Designing a nanobody against very short patch repair endonuclease

The target, very short patch repair endonuclease: MTDTISSTDRSKLMGRIRNKNTGPELAVRKALHAAGFRFRLHRRDLPGRPDIVLPRLRLAIFVHGCFWHGHDCRRGKLPDDNAEFWVEKIDRNKSRDVAAQAALSQAGWTVETIWQCQLKNGLEPLIERLRRVRERRSRNLQDR

The starting nanobody, numbered sequentially along its chain: EVQLVESGGGLVQAGGSLRLSCVASGIDIDDSFLAWYRQPPGNERDWVATIIDGDTRYADSVKGRFTVSRDNAKNTLYLQMNSLEPEDTATYYCWDHFDEIWGQGTLVTVSS

The predicted pose of the binder on its target:
Amino acid sequence: MTDTISSTDRSKLMGRIRNKNTGPELAVRKALHAAGFRFRLHRRDLPGRPDIVLPRLRLAIFVHGCFWHGHDCRRGKLPDDNAEFWVEKIDRNKSRDVAAQAALSQAGWTVETIWQCQLKNGLEPLIERLRRVRERRSRNLQDR
Amino acid sequence: EVQLVESGGGLVQAGGSLRLSCVASGIDIDDSFLAWYRQPPGNERDWVATIIDGDTRYADSVKGRFTVSRDNAKNTLYLQMNSLEPEDTATYYCWDHFDEIWGQGTLVTVSS
């Protein structure tokens, strides 16, 4: 996909692009790659269409924007103006998140969420949790 | 720290156009929740338009006439105001929702 289209088409395309391959998603992908993990992006066949999937670990990662997914942090505060609109929109997103994570868990997936505000301090702990999952999987295979 | 500086206000005749600018410092405008507000003389501050992650919203009174946009290279938010009416006369403010910071405002006067 190229950036040779009209201004109106570019705005529409950029909206689609911003729902995927965001700056936070890129940061997580770089950390995963540096740590030696193999992953797939934007699996649309899974509940909630996780941003990052590690199939060998049966693990899905959601990279959530704090405002859009209603995180309990400074960036998750809703505006006072049009409050009814924003509350309804964010509550719908939160409900979808809960349902998607439940569906993934019932299908045997491990679900990890990393919030936009946690990228600076949360990436290393996430990577460590993933290393432990990989280690447990290797140990279980050896014990068979 | 975070600063927002509006400019581009002035006197314009009804039916005319103006483009307001809000230059931001201390934040990245493409990673912000920004809005335009306006305060008519002797009245409360009213919401005009909002932009977050490329999603835009407008008050009904300005929908179709005003357009919010940004230039990430200049770290600047714009408000293009077309088909101006005397009722659009106000001091226009830029607002950063995440940091709860107002700009100083720029006066727009629309004469009949």

None of these binders was made or assayed, so every structure and binding effect described is a prediction.

1. The first mutant was Ile52→Phe/His97→Ile. In the starting design, the initial baseline, Ile52 of CDR2 lay against target Phe67 and Trp68, while His97 of CDR3 touched target Lys77 and Pro79 and hydrogen-bonded to that lysine's backbone. The mutant was predicted to bind far worse. It could not be placed reliably on the target, perhaps partly because isoleucine cannot supply that hydrogen bond.

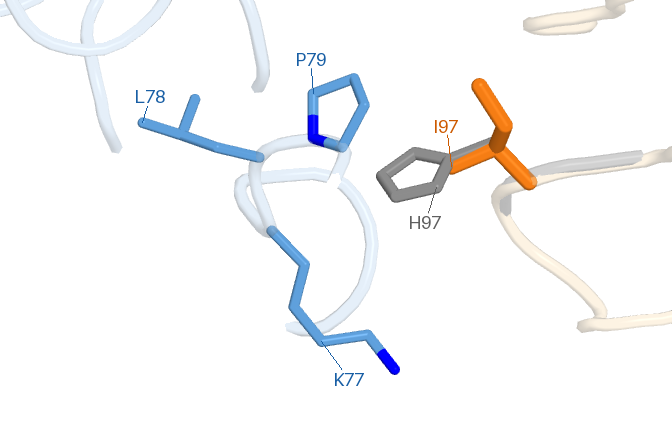
His97→Ile overlaid on the baseline, with the old side chain gray, the new one orange and target Lys77, Leu78 and Pro79 blue. Here and below, any dashes link polar atoms that lie close in one sampled model; the text goes by what most predictions agree on, which may be fewer bonds.

2. Phe33→Pro/Ile52→Phe paired the same CDR2 substitution with replacement of a CDR1 ring that rested on target Phe67, Pro79 and Trp86. Predicted recognition deteriorated sharply. No dependable complex emerged; proline may have distorted the backbone or left this hydrophobic patch uncovered.

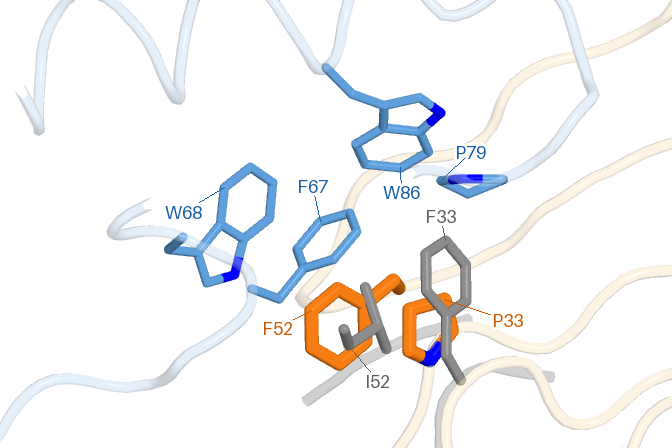
Phe33→Pro/Ile52→Phe beside target Phe67, Trp68, Pro79 and Trp86.

3. Ile52→Val/Phe98→Gln changed two neighbours of target Phe67. Phe98, in CDR3, also leaned on target Arg75 and made a backbone hydrogen bond to Arg74. This variant was expected to lose much affinity. Its position was uncertain, but reduced nonpolar cover over Phe67 was a plausible cause.

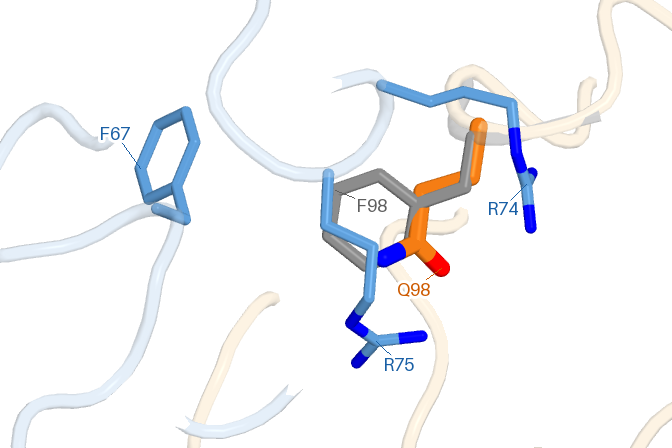
Phe98→Gln overlaid on the baseline near target Phe67, Arg74 and Arg75.

4. Phe33→Val/Asp53→Gln replaced the ring on the hydrophobic patch and a CDR2 aspartate hydrogen-bonded to target Trp68. Modelled binding was worse. Gln53 kept the bond, but the shorter Val33 reached only target Phe67. The binder shifted, and although its Ile52 gained target Trp86, its Asp31 lost a salt bridge to target Arg75 and a hydrogen bond to Gln116. These losses probably outweighed the gain.

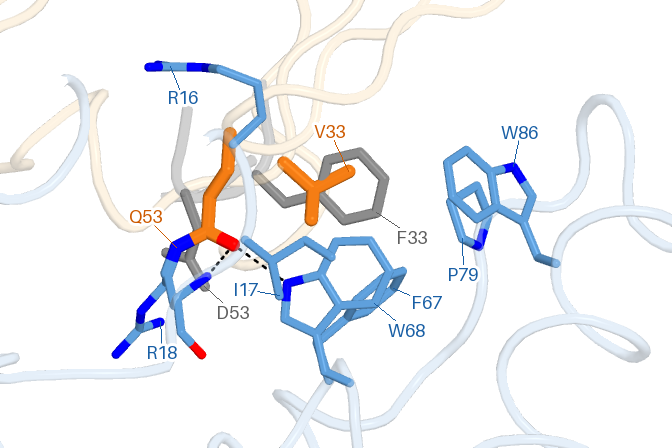
Phe33→Val/Asp53→Gln with target Phe67, Trp68, Pro79 and Trp86.

5. Ile52→Val/Asp55→Asn altered two CDR2 residues lying against target Trp68. Computed recognition declined steeply. Without a trustworthy placement, contacts could not explain why such modest substitutions cost so much.

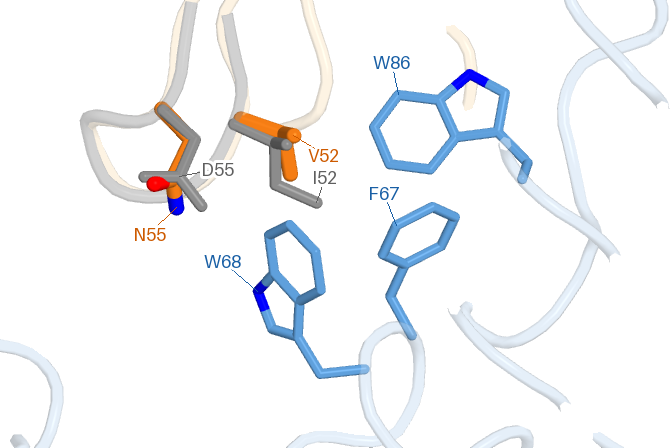
Ile52→Val/Asp55→Asn overlaid on the baseline beside target Phe67, Trp68 and Trp86.

6. Asp55→Val/Thr56→Ile replaced the same aspartate beside target Trp68 and a neighbour with no lasting target contact. The mutant gained predicted affinity and became the baseline. Val55 touched target Trp68, Phe85 and Trp86; as the binder resettled, its Ile52 reached Trp86 and its Arg57 hydrogen-bonded to target Asn82. A nonpolar side chain probably suited these aromatic rings better than a carboxylate, though Ile56, still off the interface, may have contributed.

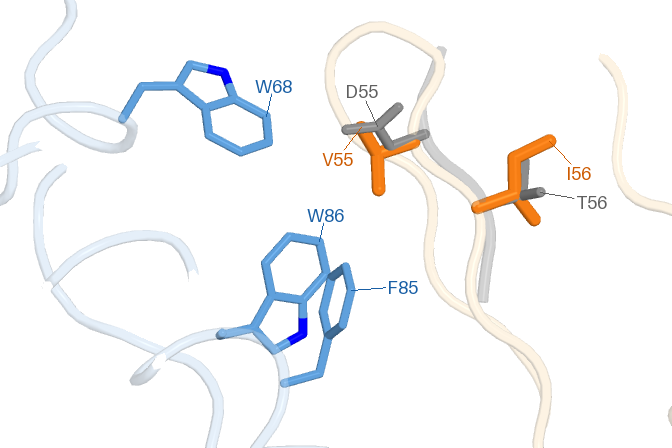
Asp55→Val/Thr56→Ile, with the old binder superimposed, near target Trp68, Phe85 and Trp86.

7. Phe33→Ile/His97→Arg/Asp99→Asn changed the CDR1 ring, the histidine bonded to the backbone of target Lys77, and a CDR3 aspartate salt-bridged to target Arg74. The binder was predicted to bind much more weakly. Its arrangement was unresolved, but a more positive CDR3 would plausibly clash with this basic stretch.

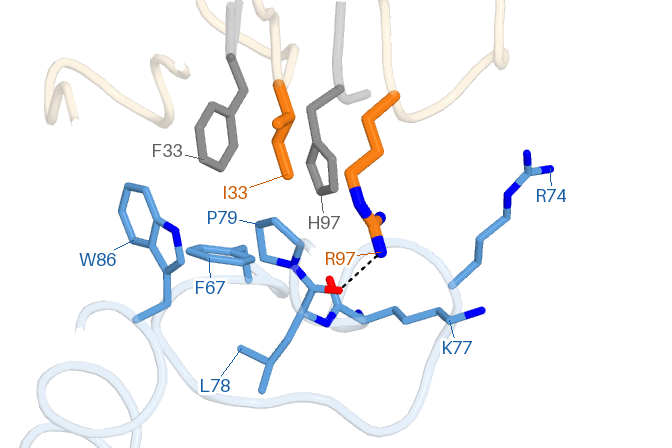
Phe33→Ile/His97→Arg among target Phe67, Arg74, Lys77, Pro79 and Trp86.

8. In Ile27→Leu/Thr50→Ile/Phe98→Gly, Ile27 of CDR1 had no stable partner, Thr50 of CDR2 grazed target Trp86, and Phe98 covered target Phe67 and Arg75. Predicted recognition deteriorated greatly. Ile50 met target Pro79, Asp81 and Trp86, but Gly98 kept only its backbone bond. A shift drew binder Phe33 off Trp86 and brought binder Asp46 near target Asp81. Lost packing and charge repulsion probably both mattered.

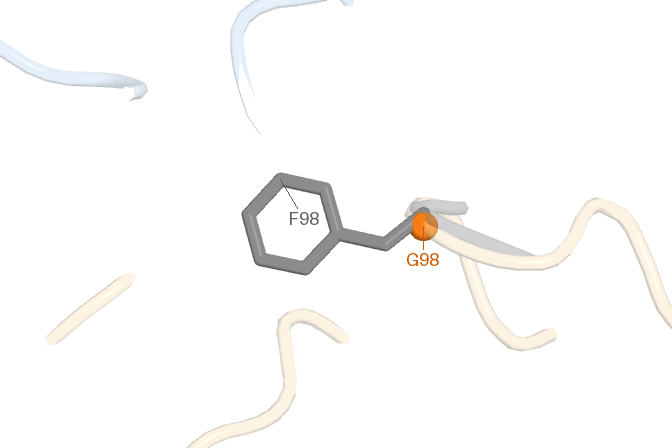
Phe98→Gly, with the old binder superimposed and no target residue near enough to draw.

9. Ser32→Tyr/Asp53→Leu changed a CDR1 serine without steady contacts and the aspartate bonded to target Trp68. The variant suffered a large loss of computed affinity. Leu53 still touched Trp68 but could not hydrogen-bond, and Tyr32 found no partner. The binder moved, its Phe33 leaving target Pro79 and Trp86 and its Ile52 leaving Trp68, which suggested a loosened hydrophobic core.

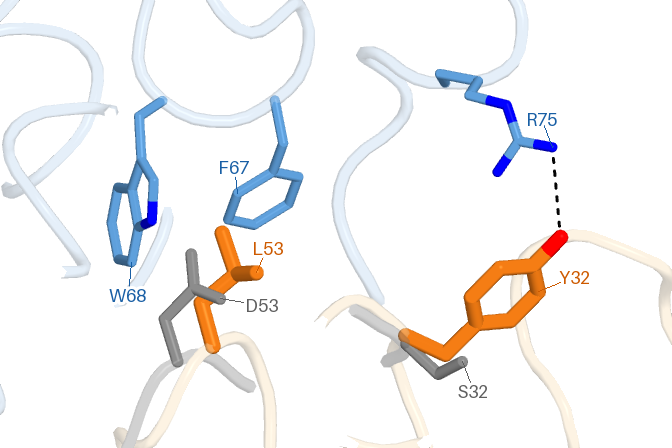
Ser32→Tyr/Asp53→Leu, with the old binder superimposed, near target Phe67, Trp68 and Arg75.

10. Gly26→Ser/Phe98→Pro altered a CDR1 glycine outside the interface and the ring against target Phe67 and Arg75. Binding was expected to be far worse. No reliable geometry resulted; losing the ring or constraining CDR3 could have been responsible.

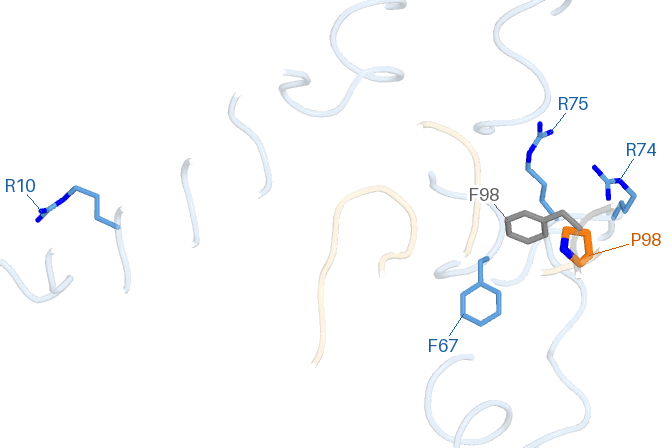
Phe98→Pro with target Arg10, Phe67, Arg74 and Arg75.

11. Asp31→Tyr/Arg57→Ser replaced the CDR1 salt-bridge partner of target Arg75 and the CDR2 arginine that bonded to target Asn82 and lay along Phe85 and Trp86. Modelled recognition fell sharply. The complex was poorly defined, possibly because two separate anchors went at once.

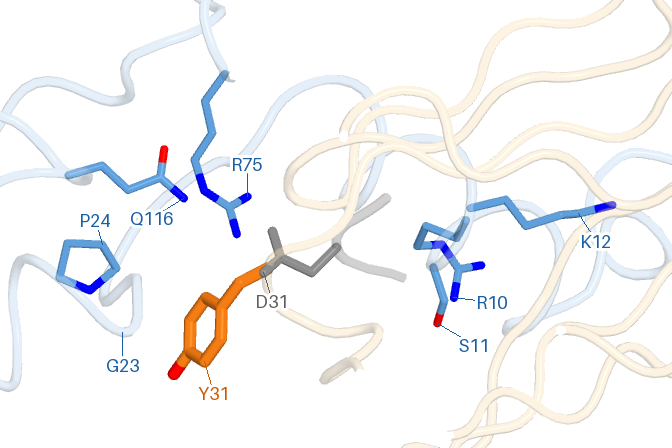
Asp31→Tyr with target residues including Arg75 and Gln116.

12. Asp31→Asn/Arg57→Asn put neutral amides at those same positions. The mutant lost predicted affinity. Asn31 hydrogen-bonded to target Arg75 and Gln116 without a salt bridge, while Asn57 only brushed target Phe85, Trp86 and Lys89. In the shifted complex, binder Ile52 lost Trp86, and Val55 lost both Phe85 and Trp86. The amides apparently could not make up for charge and reach.

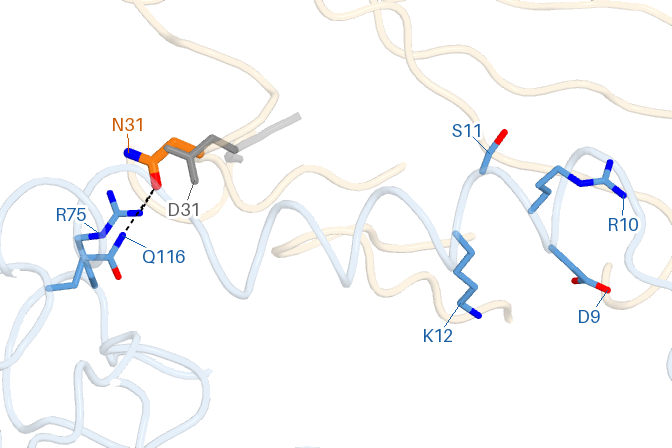
Asp31→Asn near target Arg10, Arg75 and Gln116.

13. Ile29→Val/Gly54→Asp changed residues in CDR1 and CDR2, neither in steady contact with the target. The mutant was predicted to bind better and became the baseline. The binder shifted, but Val29 stayed off the interface and Asp54 merely skimmed target Met14 and Ile17, so the contacts did not explain the gain.

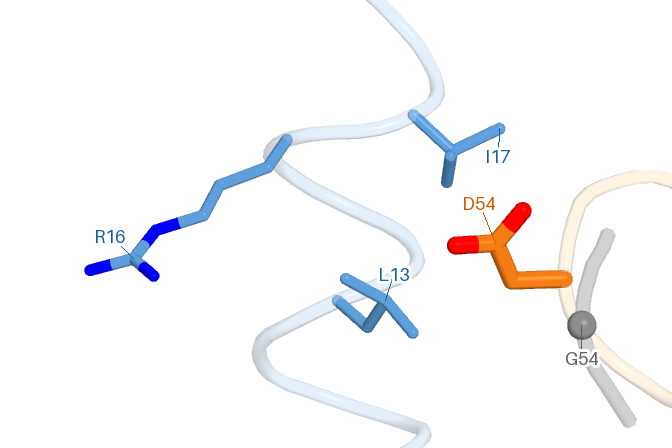
Gly54→Asp near target Leu13, Arg16 and Ile17.

14. Val29→Ile/Phe33→Tyr restored the noncontacting isoleucine and added a hydroxyl to the ring on target Phe67, Pro79 and Trp86. Predicted recognition deteriorated. Tyr33 kept only Phe67, and target Asp81 left binder Tyr37 to hydrogen-bond with binder Trp47 and Thr50. The hydroxyl may have fitted the nonpolar patch poorly, although the reversion could also have mattered.

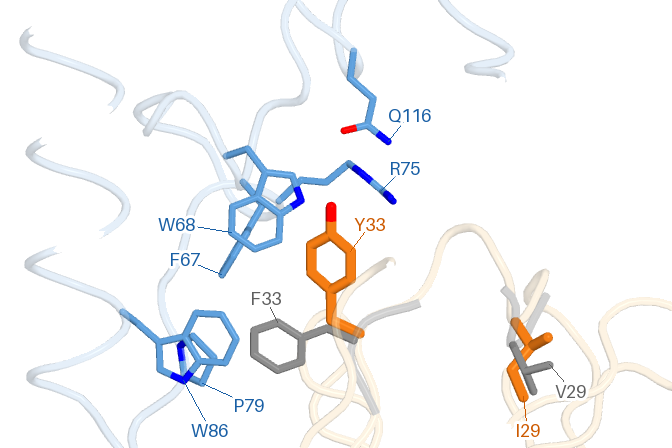
Val29→Ile/Phe33→Tyr with target residues including Phe67, Pro79 and Trp86.

15. Phe33→Met/Ile52→Phe/Ile56→Gln replaced that same ring, the isoleucine against target Phe67, Trp68 and Trp86, and a residue off the interface. This variant gained computed affinity and became the baseline. Met33 preserved the old ring's contacts, Phe52 touched Phe67 and Trp68 but not Trp86, and binder Thr50 now pressed on Trp86. Flexible methionine may have accommodated Phe52, which had fared badly in earlier combinations, but no substitution was tried alone.

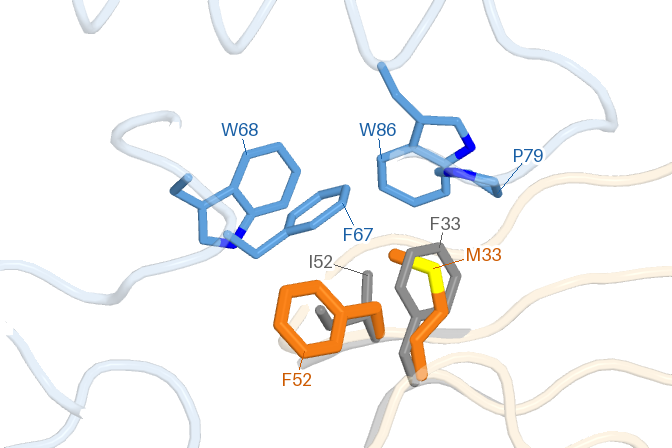
Phe33→Met/Ile52→Phe beside target Phe67, Trp68, Pro79 and Trp86.

16. Met33→Thr/Asp53→Tyr changed the methionine spanning target Phe67, Pro79 and Trp86 and the aspartate bonded to target Trp68. Modelled binding was far worse. No credible placement emerged; threonine was probably too short and polar, and tyrosine may have disrupted the hydrogen bond.

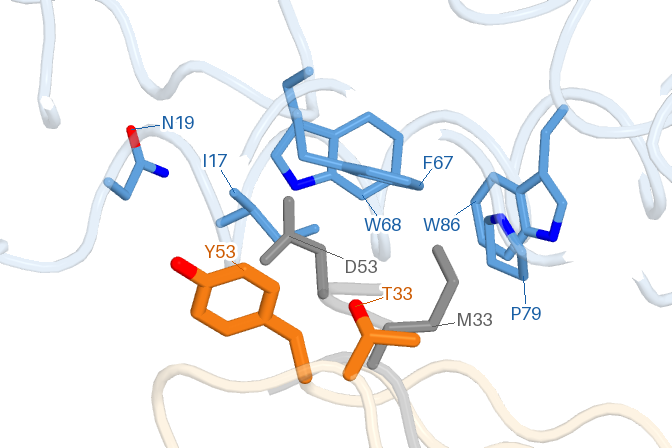
Met33→Thr/Asp53→Tyr among target Phe67, Trp68, Pro79 and Trp86.

17. Asp53→Arg/Val55→Leu replaced that aspartate and the valine on target Trp68, Phe85 and Trp86. Recognition was predicted to deteriorate. Leu55 kept those contacts and added target Lys89, and binder Phe52 replaced Thr50 against Trp86, but Arg53 scarcely reached Trp68. The lost hydrogen bond or reversed charge probably outweighed the added packing.

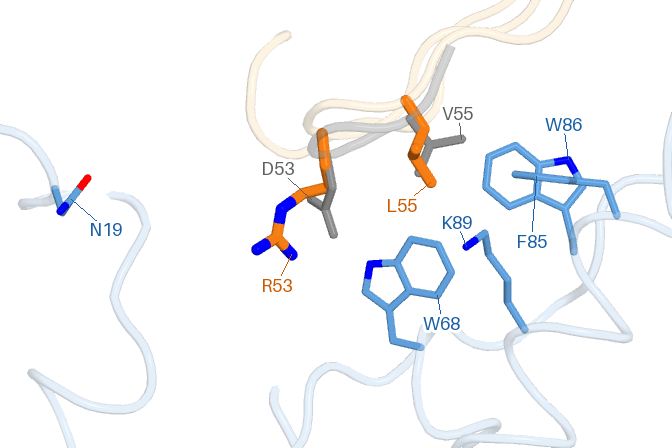
Asp53→Arg/Val55→Leu with target Asn19, Trp68, Phe85, Trp86 and Lys89.

The best design was mutant 15, predicted to bind far better than the start through a confidently modelled interface. It carried Ile29→Val/Phe33→Met/Ile52→Phe/Gly54→Asp/Asp55→Val/Thr56→Gln.

Its sequence: EVQLVESGGGLVQAGGSLRLSCVASGIDVDDSMLAWYRQPPGNERDWVATIFDDVQRYADSVKGRFTVSRDNAKNTLYLQMNSLEPEDTATYYCWDHFDEIWGQGTLVTVSS

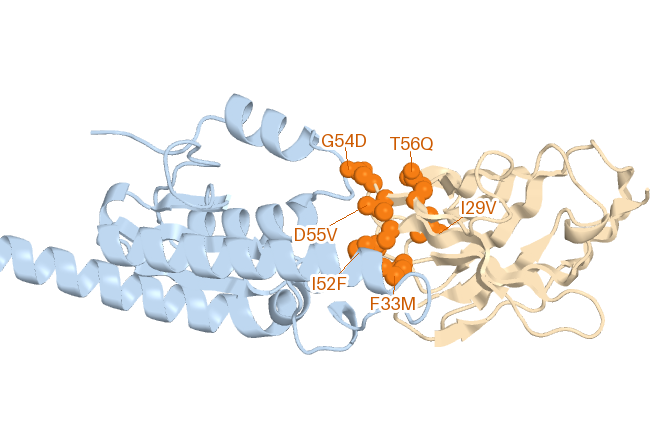
The final complex, with the target pale blue, the binder pale orange and side chains differing from the start as orange spheres.

The predictions favored nonpolar cover over target Phe67, Trp68, Pro79, Phe85 and Trp86. On the binder, that meant methionine or phenylalanine at 33, isoleucine at 52 or phenylalanine alongside Met33, valine at 55 and phenylalanine at 98.

Around this core they favored complementary polar groups. Binder Asp30, Asp31, Asp99 and Glu100 paired with target Arg18, Arg75, Arg74 and Lys77, respectively. Binder Asp53 hydrogen-bonded to target Trp68, His97 to the Lys77 backbone and the long Arg57 to Asn82, while framework Tyr37 and Trp47 held target Asp81.

They disfavored mutants with short or hydroxyl-bearing side chains at 33, valine at 52, no ring at 98, a shortened residue 57, or a lost acid at 31, 53 or 99. Because substitutions always came in groups, each of these preferences remained an inference.